# Side-chain preferences of a nanobody against a Rhodobacterales arginine transporter

The target was an arginine transporter from Rhodobacterales, or possibly one domain of it. Its binding site was mostly helical, bordered by loops, and combined aromatic and aliphatic side chains with several lysines.

Target sequence: MRFPLIAATAALILTTAVAAEAGPVSRACLASDSKARSYALCRCLQQVANQTLDRSDQRLAAKIFRKPQMAQDIKMSDSRSHEVFWTKYKSFGATASRSCS

The binder was a 124-residue nanobody with this starting sequence: EVQLVESGGGVVQPGRSLRLSCAASGFDFSSYNMHWVRQAPGKGLEWIGNIDPDGSTTYNPSLKSLVTISRDDSTNTLYLQMNSLRAEDTAIYYCARSEVNLRGGLFFFFLDSWGKGTLVTVSS

Structure prediction before any mutation:
Amino acid sequence: MRFPLIAATAALILTTAVAAEAGPVSRACLASDSKARSYALCRCLQQVANQTLDRSDQRLAAKIFRKPQMAQDIKMSDSRSHEVFWTKYKSFGATASRSCS
Amino acid sequence: EVQLVESGGGVVQPGRSLRLSCAASGFDFSSYNMHWVRQAPGKGLEWIGNIDPDGSTTYNPSLKSLVTISRDDSTNTLYLQMNSLRAEDTAIYYCARSEVNLRGGLFFFFLDSWGKGTLVTVSS
């Protein structure tokens, strides 16, 4: 095997590591204006979201991270799916508070 | 129904102080963590700080010397005292509540009830 092929394989590994960090909660966290925003916090929030929220819940959580006042609209919604989401979102927040601080 | 109503905003000269109030109703105010958040024109939301049921406060480190949060559980009222106001303190100021005991700068993402805000303009 030639040395240049090994170097190309190493570059692919680095590319996949960056892609593995991308998720809807971490992207919204990094895009936020929160003074607490950091790579470490946003990665931790995504890891907790993976344990506590399904993919559709994570997209809705990401909307809240971009527009935090939206949480009130979801909480006050007549939608049964929003009621179920809100219960999971509170559990997500409680877990993140213990795990990511 | 949970309601939060901010008041006390207005036009104030630089270097002056201002106290904002938030009247709370529809829940057991004494049992909840309460927060102040602001949004400057064209900017995102910035968390100011919180006060827990026992009166302990936590502040955004960049604002800590400028602000004091207090609560009066007998009148269900949250307060924000702001001192030495600057043009960059021009913003809409919101009060908010959380159901969870939050840590480590996560407060901003888990506020479940918000007031409509009160505008503070710092202008000479």

All structures and binding effects described here were inferred by computation, not observed in experiments. Residues were numbered sequentially along each chain, without an antibody numbering scheme. Each mutant was made from and compared with the reference, meaning the best design up to that point.

## 1. Glutamate 99 to aspartate

Glu99, in the binder's third complementarity-determining region (CDR3), formed salt bridges with target Lys75 and Lys90. Once aspartate was in place, the binder was predicted to bind about as before, and the reference stood. The shorter acid bridged only to Lys90, suggesting that the second bridge added little in this setting.

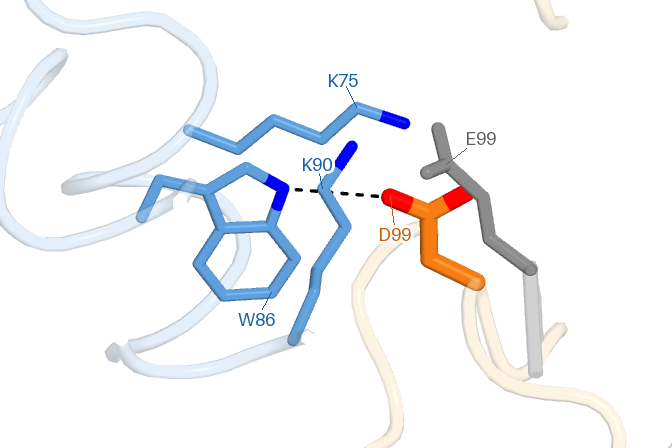
Glutamate 99 to aspartate, with the old side chain in gray, the new one in orange, and target Lys75, Trp86 and Lys90 in blue. In every panel, a dashed line is a polar contact in that particular model; the discussion ignores those that don't recur across predictions.

## 2. Arginine 103 to threonine

Arg103 of CDR3 made a backbone hydrogen bond to target Ser97. Computationally, the threonine mutant bound comparably to the reference, and it was not retained. Thr103 hydrogen-bonded to target Ser101 instead, so one polar contact may have replaced another.

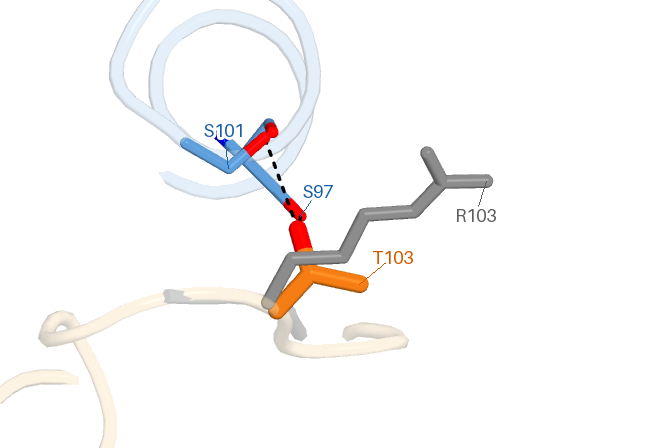
Arginine 103 to threonine, beside target Ser97 and Ser101.

## 3. Glycine 104 to tyrosine

Gly104 of CDR3 only grazed target Ala36 and Ser101. The tyrosine mutant was expected to bind about as tightly as the reference, so glycine stayed. The ring rested against Ala36, apparently finding room but too little surface to matter.

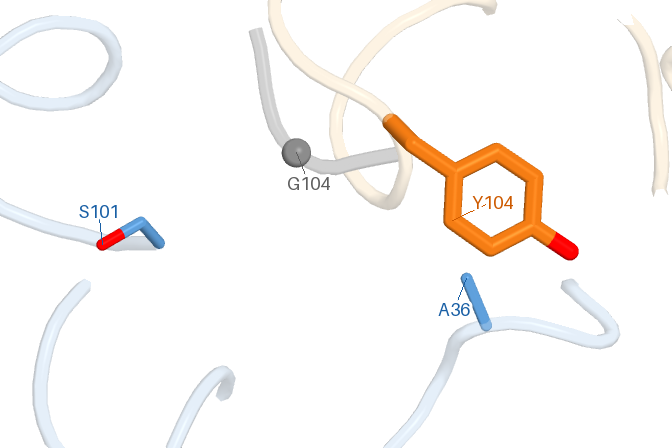
Glycine 104 to tyrosine, near target Ala36 and Ser101.

## 4. Phenylalanine 108 to histidine

Phe108 of CDR3 lay against target Ser34 and Pro68. The swap to histidine was predicted to be neutral for binding and was set aside. His108 touched and hydrogen-bonded to Ser34, perhaps offsetting the lost nonpolar contact with Pro68.

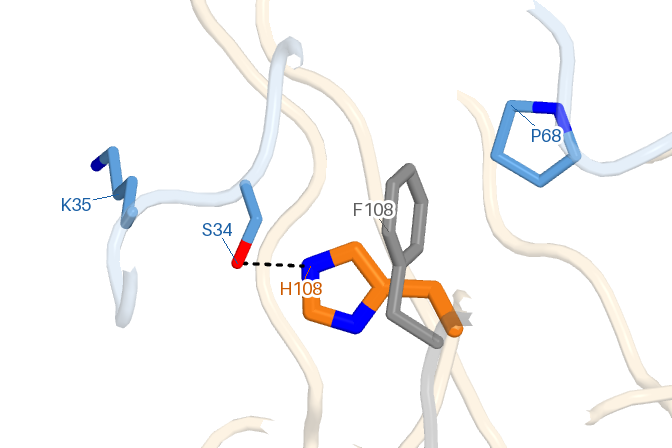
Phenylalanine 108 to histidine, with target Ser34, Lys35 and Pro68.

## 5. Arginine 103 to leucine

Leucine replaced the binder arginine that made the backbone hydrogen bond to target Ser97. Predicted binding went down sharply. No reliable arrangement of the complex emerged, so contacts could not explain the loss. Since threonine had been tolerated, the position may have needed polarity more than charge or length.

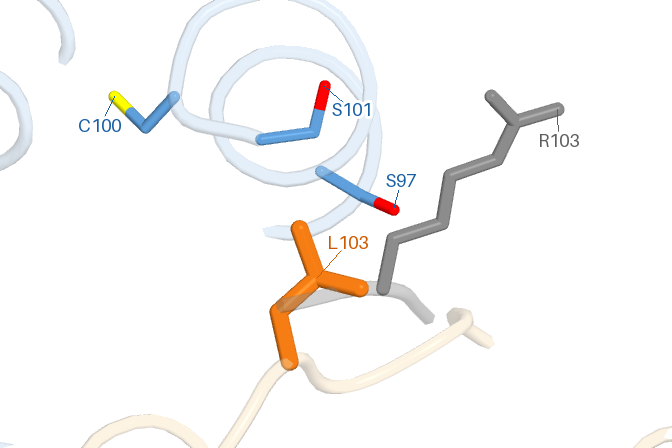
Arginine 103 to leucine, with target Ser97, Cys100 and Ser101.

## 6. Phenylalanine 108 to arginine and phenylalanine 110 to tyrosine

Within CDR3, Phe108 touched target Ser34 and Pro68, while Phe110 sat among target Phe65, Tyr89, Phe92 and Gly93. Together, the swaps left a much weaker predicted binder, which could not be placed with confidence. A hydroxyl in a largely nonpolar pocket could have been costly, as could the new charge at 108, but the two effects were not separated.

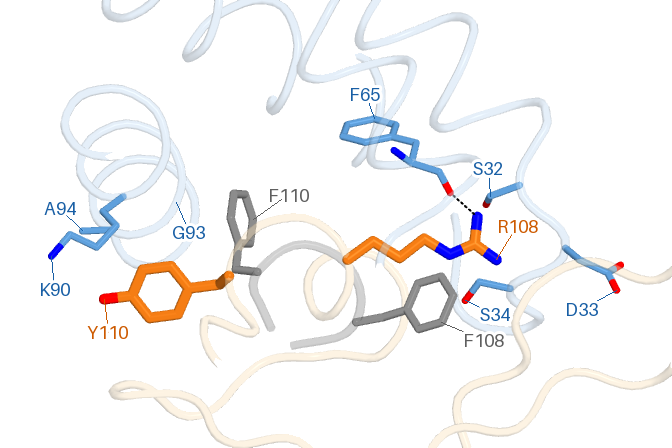
Phenylalanine 108 to arginine and phenylalanine 110 to tyrosine, with target residues including Ser34, Phe65 and Gly93.

## 7. Leucine 106 to isoleucine and phenylalanine 108 to leucine

Leu106 of CDR3 contacted target Leu45, Ala96 and Ser97, and binder Phe108 met target Ser34 and Pro68. With both swaps in place, the binder was predicted to bind more tightly, and this mutant became the reference.

Ile106 kept the old partners and also reached target Leu41, whereas Leu108 merely brushed Pro68. Isoleucine's different branching may have suited the hydrophobic patch, although neither swap was tested alone.

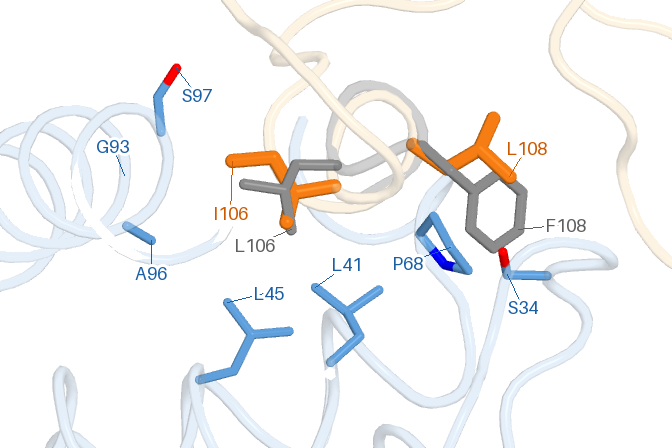
Leucine 106 to isoleucine and phenylalanine 108 to leucine, with target residues including Ser34, Leu41, Leu45 and Pro68.

## 8. Isoleucine 106 to phenylalanine and phenylalanine 110 to tyrosine

Binder Ile106 rested on target Leu41, Leu45, Ala96 and Ser97, and binder Phe110 occupied the aromatic pocket. Computationally, the double mutant compared very unfavorably with the reference. Its position on the target was uncertain. Both swaps added bulk, so crowding at either site was a plausible cause.

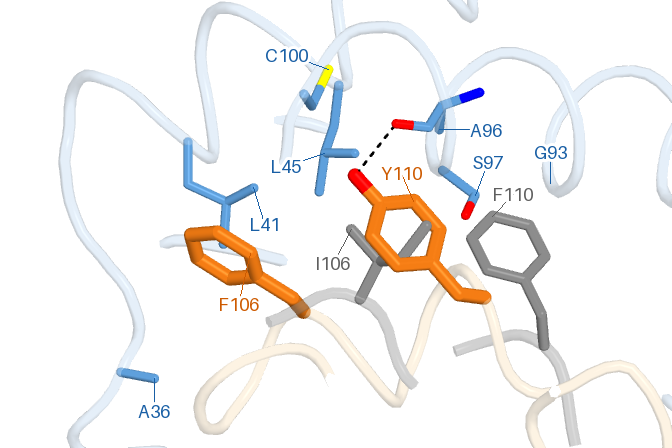
Isoleucine 106 to phenylalanine and phenylalanine 110 to tyrosine, with target residues including Leu41, Leu45, Gly93 and Ala96.

## 9. Isoleucine 106 to asparagine

This swap put a polar amide where the binder's isoleucine met target Leu41, Leu45, Ala96 and Ser97. The mutant was expected to bind about as tightly as the reference, and isoleucine was kept. Asn106 retained only Leu41, and binder Glu1 lost a contact with target Met76. The contacts did not explain this tolerance, which suggested that hydrophobic packing at 106 was not essential.

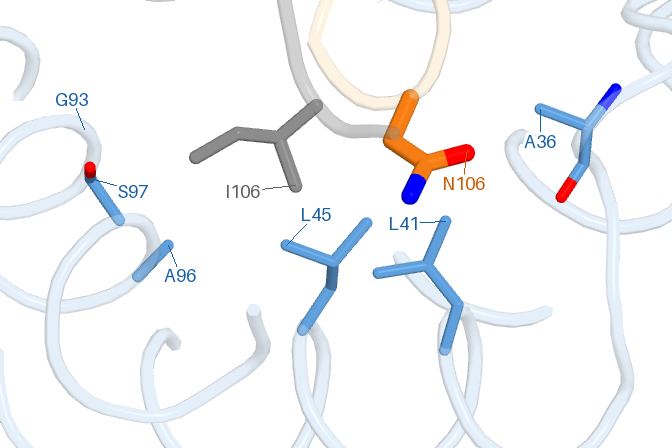
Isoleucine 106 to asparagine, with target residues including Leu41, Leu45, Ala96 and Ser97.

## 10. Glycine 105 to valine and phenylalanine 110 to tyrosine

Gly105 of CDR3 lightly touched target Ala36 and Leu41, while binder Phe110 lay against the target's aromatic cluster and Gly93. The computed verdict on the pair was strongly destabilizing, and no dependable binding geometry was found. Valine may have restricted a turn that glycine allowed. Tyr110, common to three much weaker mutants, was also suspect, though it had always come with another swap.

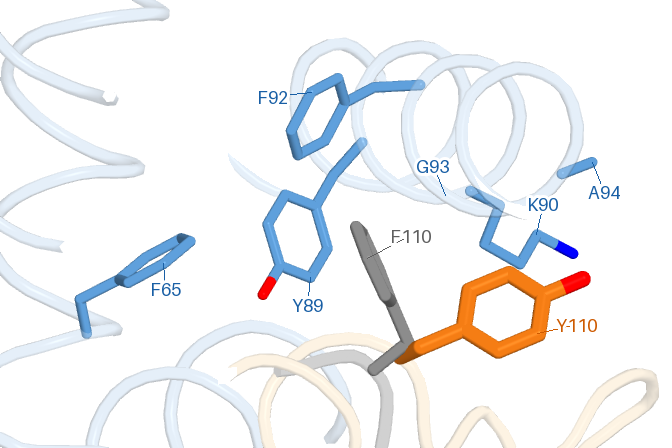
Phenylalanine 110 to tyrosine, with target residues including Phe65, Tyr89, Phe92 and Gly93.

## 11. Isoleucine 106 to tryptophan and phenylalanine 110 to isoleucine

These swaps enlarged the binder residue on target Leu41 and Leu45 and shrank the one among target Phe65, Tyr89 and Phe92. They left the nanobody a far weaker binder in the prediction, with no trustworthy placement. Tryptophan may have been too large for its site, isoleucine too small, or both.

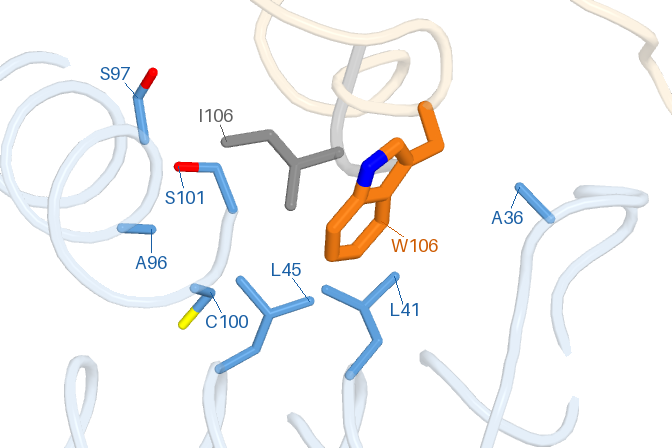
Isoleucine 106 to tryptophan, superimposed on the reference's pose, with target residues including Leu41, Leu45 and Ser97.

## 12. Arginine 97 to leucine

Binder Arg97, at the base of CDR3, held its positive charge close to target Lys75. Once leucine was introduced, the binder was predicted to bind more tightly, and the mutant became the reference.

Leu97 made no persistent target contact, so the gain probably came from relieving repulsion. Nearby, binder Glu99 gained packing against Lys75, and binder Val100 against target Lys90. The improvement came despite binder Glu1 losing its contact with target Met76, and binder Asn101 its backbone hydrogen bond to target Ser97.

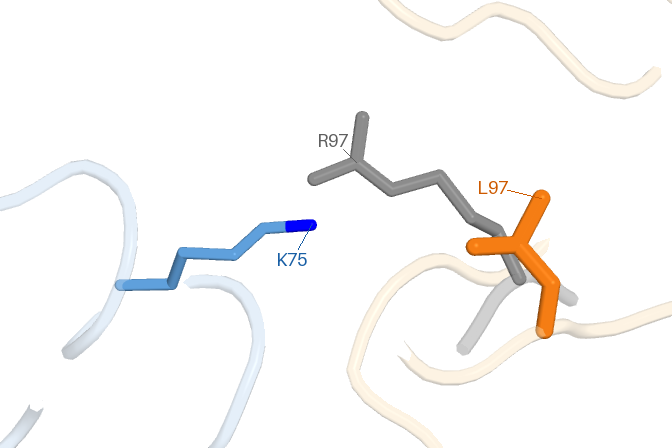
Arginine 97 to leucine, beside target Lys75.

## 13. Phenylalanine 110 to arginine

Here binder Phe110, surrounded by target Phe65, Tyr89, Phe92 and Gly93, was changed alone. Computationally, the arginine mutant bound far less favorably than the reference. The complex could not be modelled reliably, but burying a charge among aromatic rings without an acidic partner was a likely penalty.

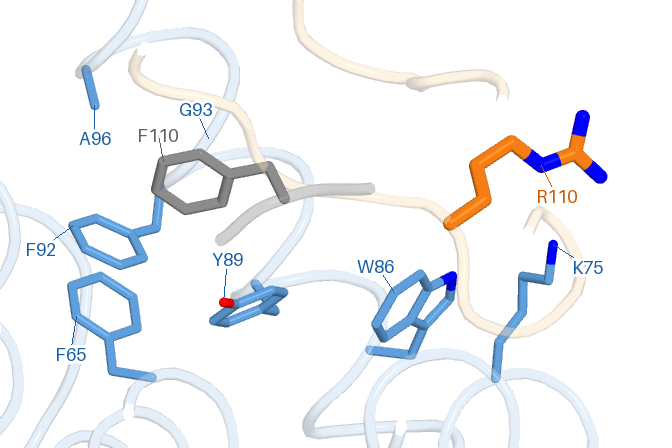
Phenylalanine 110 to arginine, superimposed on the reference's pose, with target residues including Phe65, Tyr89 and Phe92.

## 14. Phenylalanine 110 to isoleucine

This swap kept the binder residue in the aromatic pocket hydrophobic but removed its ring. The mutant was expected to bind much more weakly than the reference.

Ile110 touched only target Gly93. Binder Phe109 gained target Phe92 but lost Cys29 and Ser32, and binder Val100 lost target Ala94. Hydrophobicity alone thus seemed insufficient, probably because reaching the pocket's aromatic walls took a longer, flat side chain.

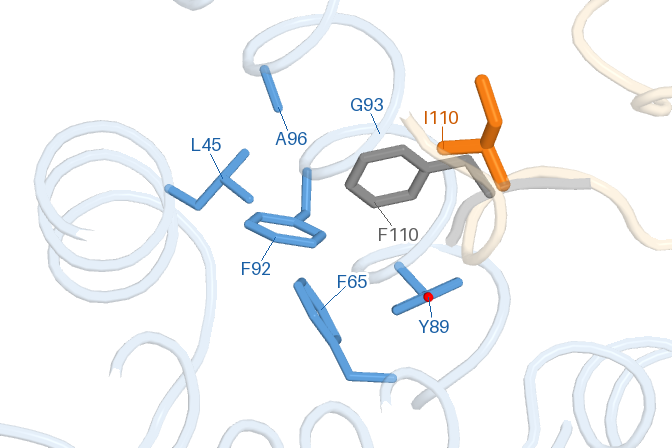
Phenylalanine 110 to isoleucine, with target residues including Phe65, Tyr89, Phe92 and Gly93.

## 15. Phenylalanine 107 to arginine

Phe107 of CDR3 had no lasting contact with the target. The swap to arginine was predicted to stabilize binding and was carried into the reference.

Arg107 had no lasting contact either, and binder Leu108 lost its packing against target Pro68, so the contacts did not account for the gain. A charged side chain may simply have suited a solvent-facing position better than a hydrophobic ring.

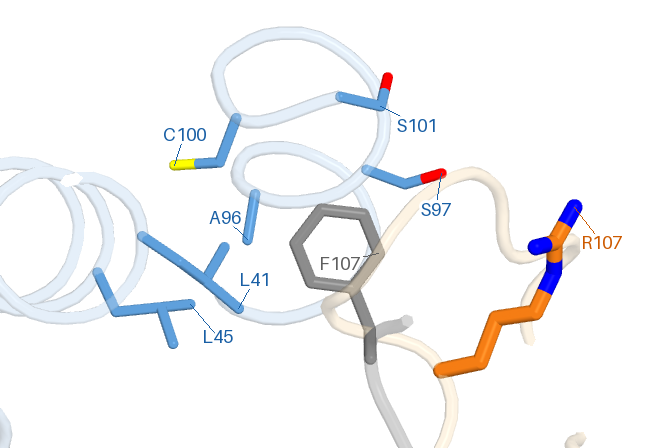
Phenylalanine 107 to arginine, with target residues including Leu41, Leu45, Cys100 and Ser101.

## 16. Leucine 108 to tryptophan and leucine 111 to tyrosine

In CDR3, Leu108 now leaned on target Ser34, and Leu111 skimmed target Pro68 and Ala71. With both swaps, predicted binding fell steeply.

Trp108 hydrogen-bonded to Ser34 and lay against it and target Ala36, while Tyr111 scarcely reached Ala71. Elsewhere, binder Glu46, Arg103 and Ile106 lost their respective contacts with target Lys35, Ser97 and Leu41. One or both larger rings may have displaced the binder, gaining local contacts at the expense of the wider interface.

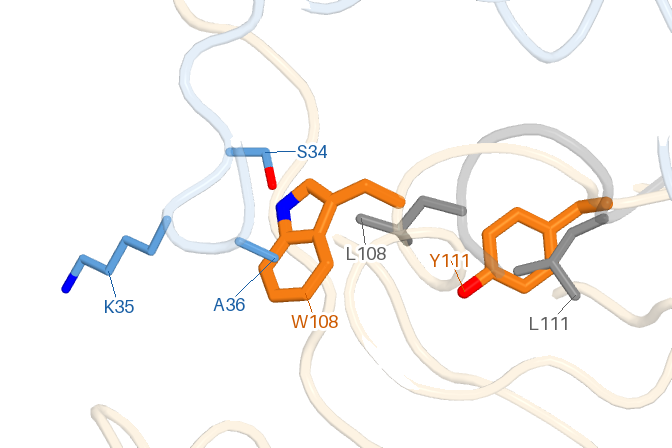
Leucine 108 to tryptophan and leucine 111 to tyrosine, with target Ser34, Lys35 and Ala36.

## The resulting design and the target's preferences

The best design was mutant 15, which carried arginine 97 to leucine, leucine 106 to isoleucine, phenylalanine 107 to arginine and phenylalanine 108 to leucine. It was predicted to bind far better than the start, through a confidently modelled interface.

Final sequence: EVQLVESGGGVVQPGRSLRLSCAASGFDFSSYNMHWVRQAPGKGLEWIGNIDPDGSTTYNPSLKSLVTISRDDSTNTLYLQMNSLRAEDTAIYYCALSEVNLRGGIRLFFLDSWGKGTLVTVSS

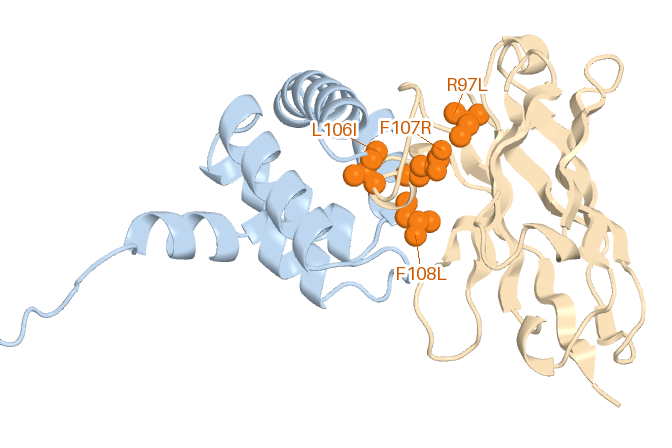
The whole final complex, with the target in pale blue, the binder in pale orange, and side chains that differ from the start as orange spheres.

The predictions favored an interface centered on binder Phe110, which in the final complex met target Leu45, Phe65, Tyr89, Phe92, Gly93 and Ala96. Every mutant that replaced it fared far worse. Binder Phe109 packed beside it, and framework Trp114 lay against target Pro68 and Gln69, though neither was varied. Acids complemented the target's lysines, with binder Glu99 bridging to Lys75 and Lys90 and binder Asp112 to Lys75, while uncharged leucine was preferred at binder position 97.

Elsewhere in CDR3, the predictions favored a polar residue at 103, medium-sized side chains at 106 and 108, and arginine over phenylalanine at 107. They argued against a positive charge near target Lys75, leucine at binder position 103 and the loss of Phe110. Less certainly, because the evidence came from paired swaps, they also disfavored enlarging binder residues 105, 106, 108 or 111.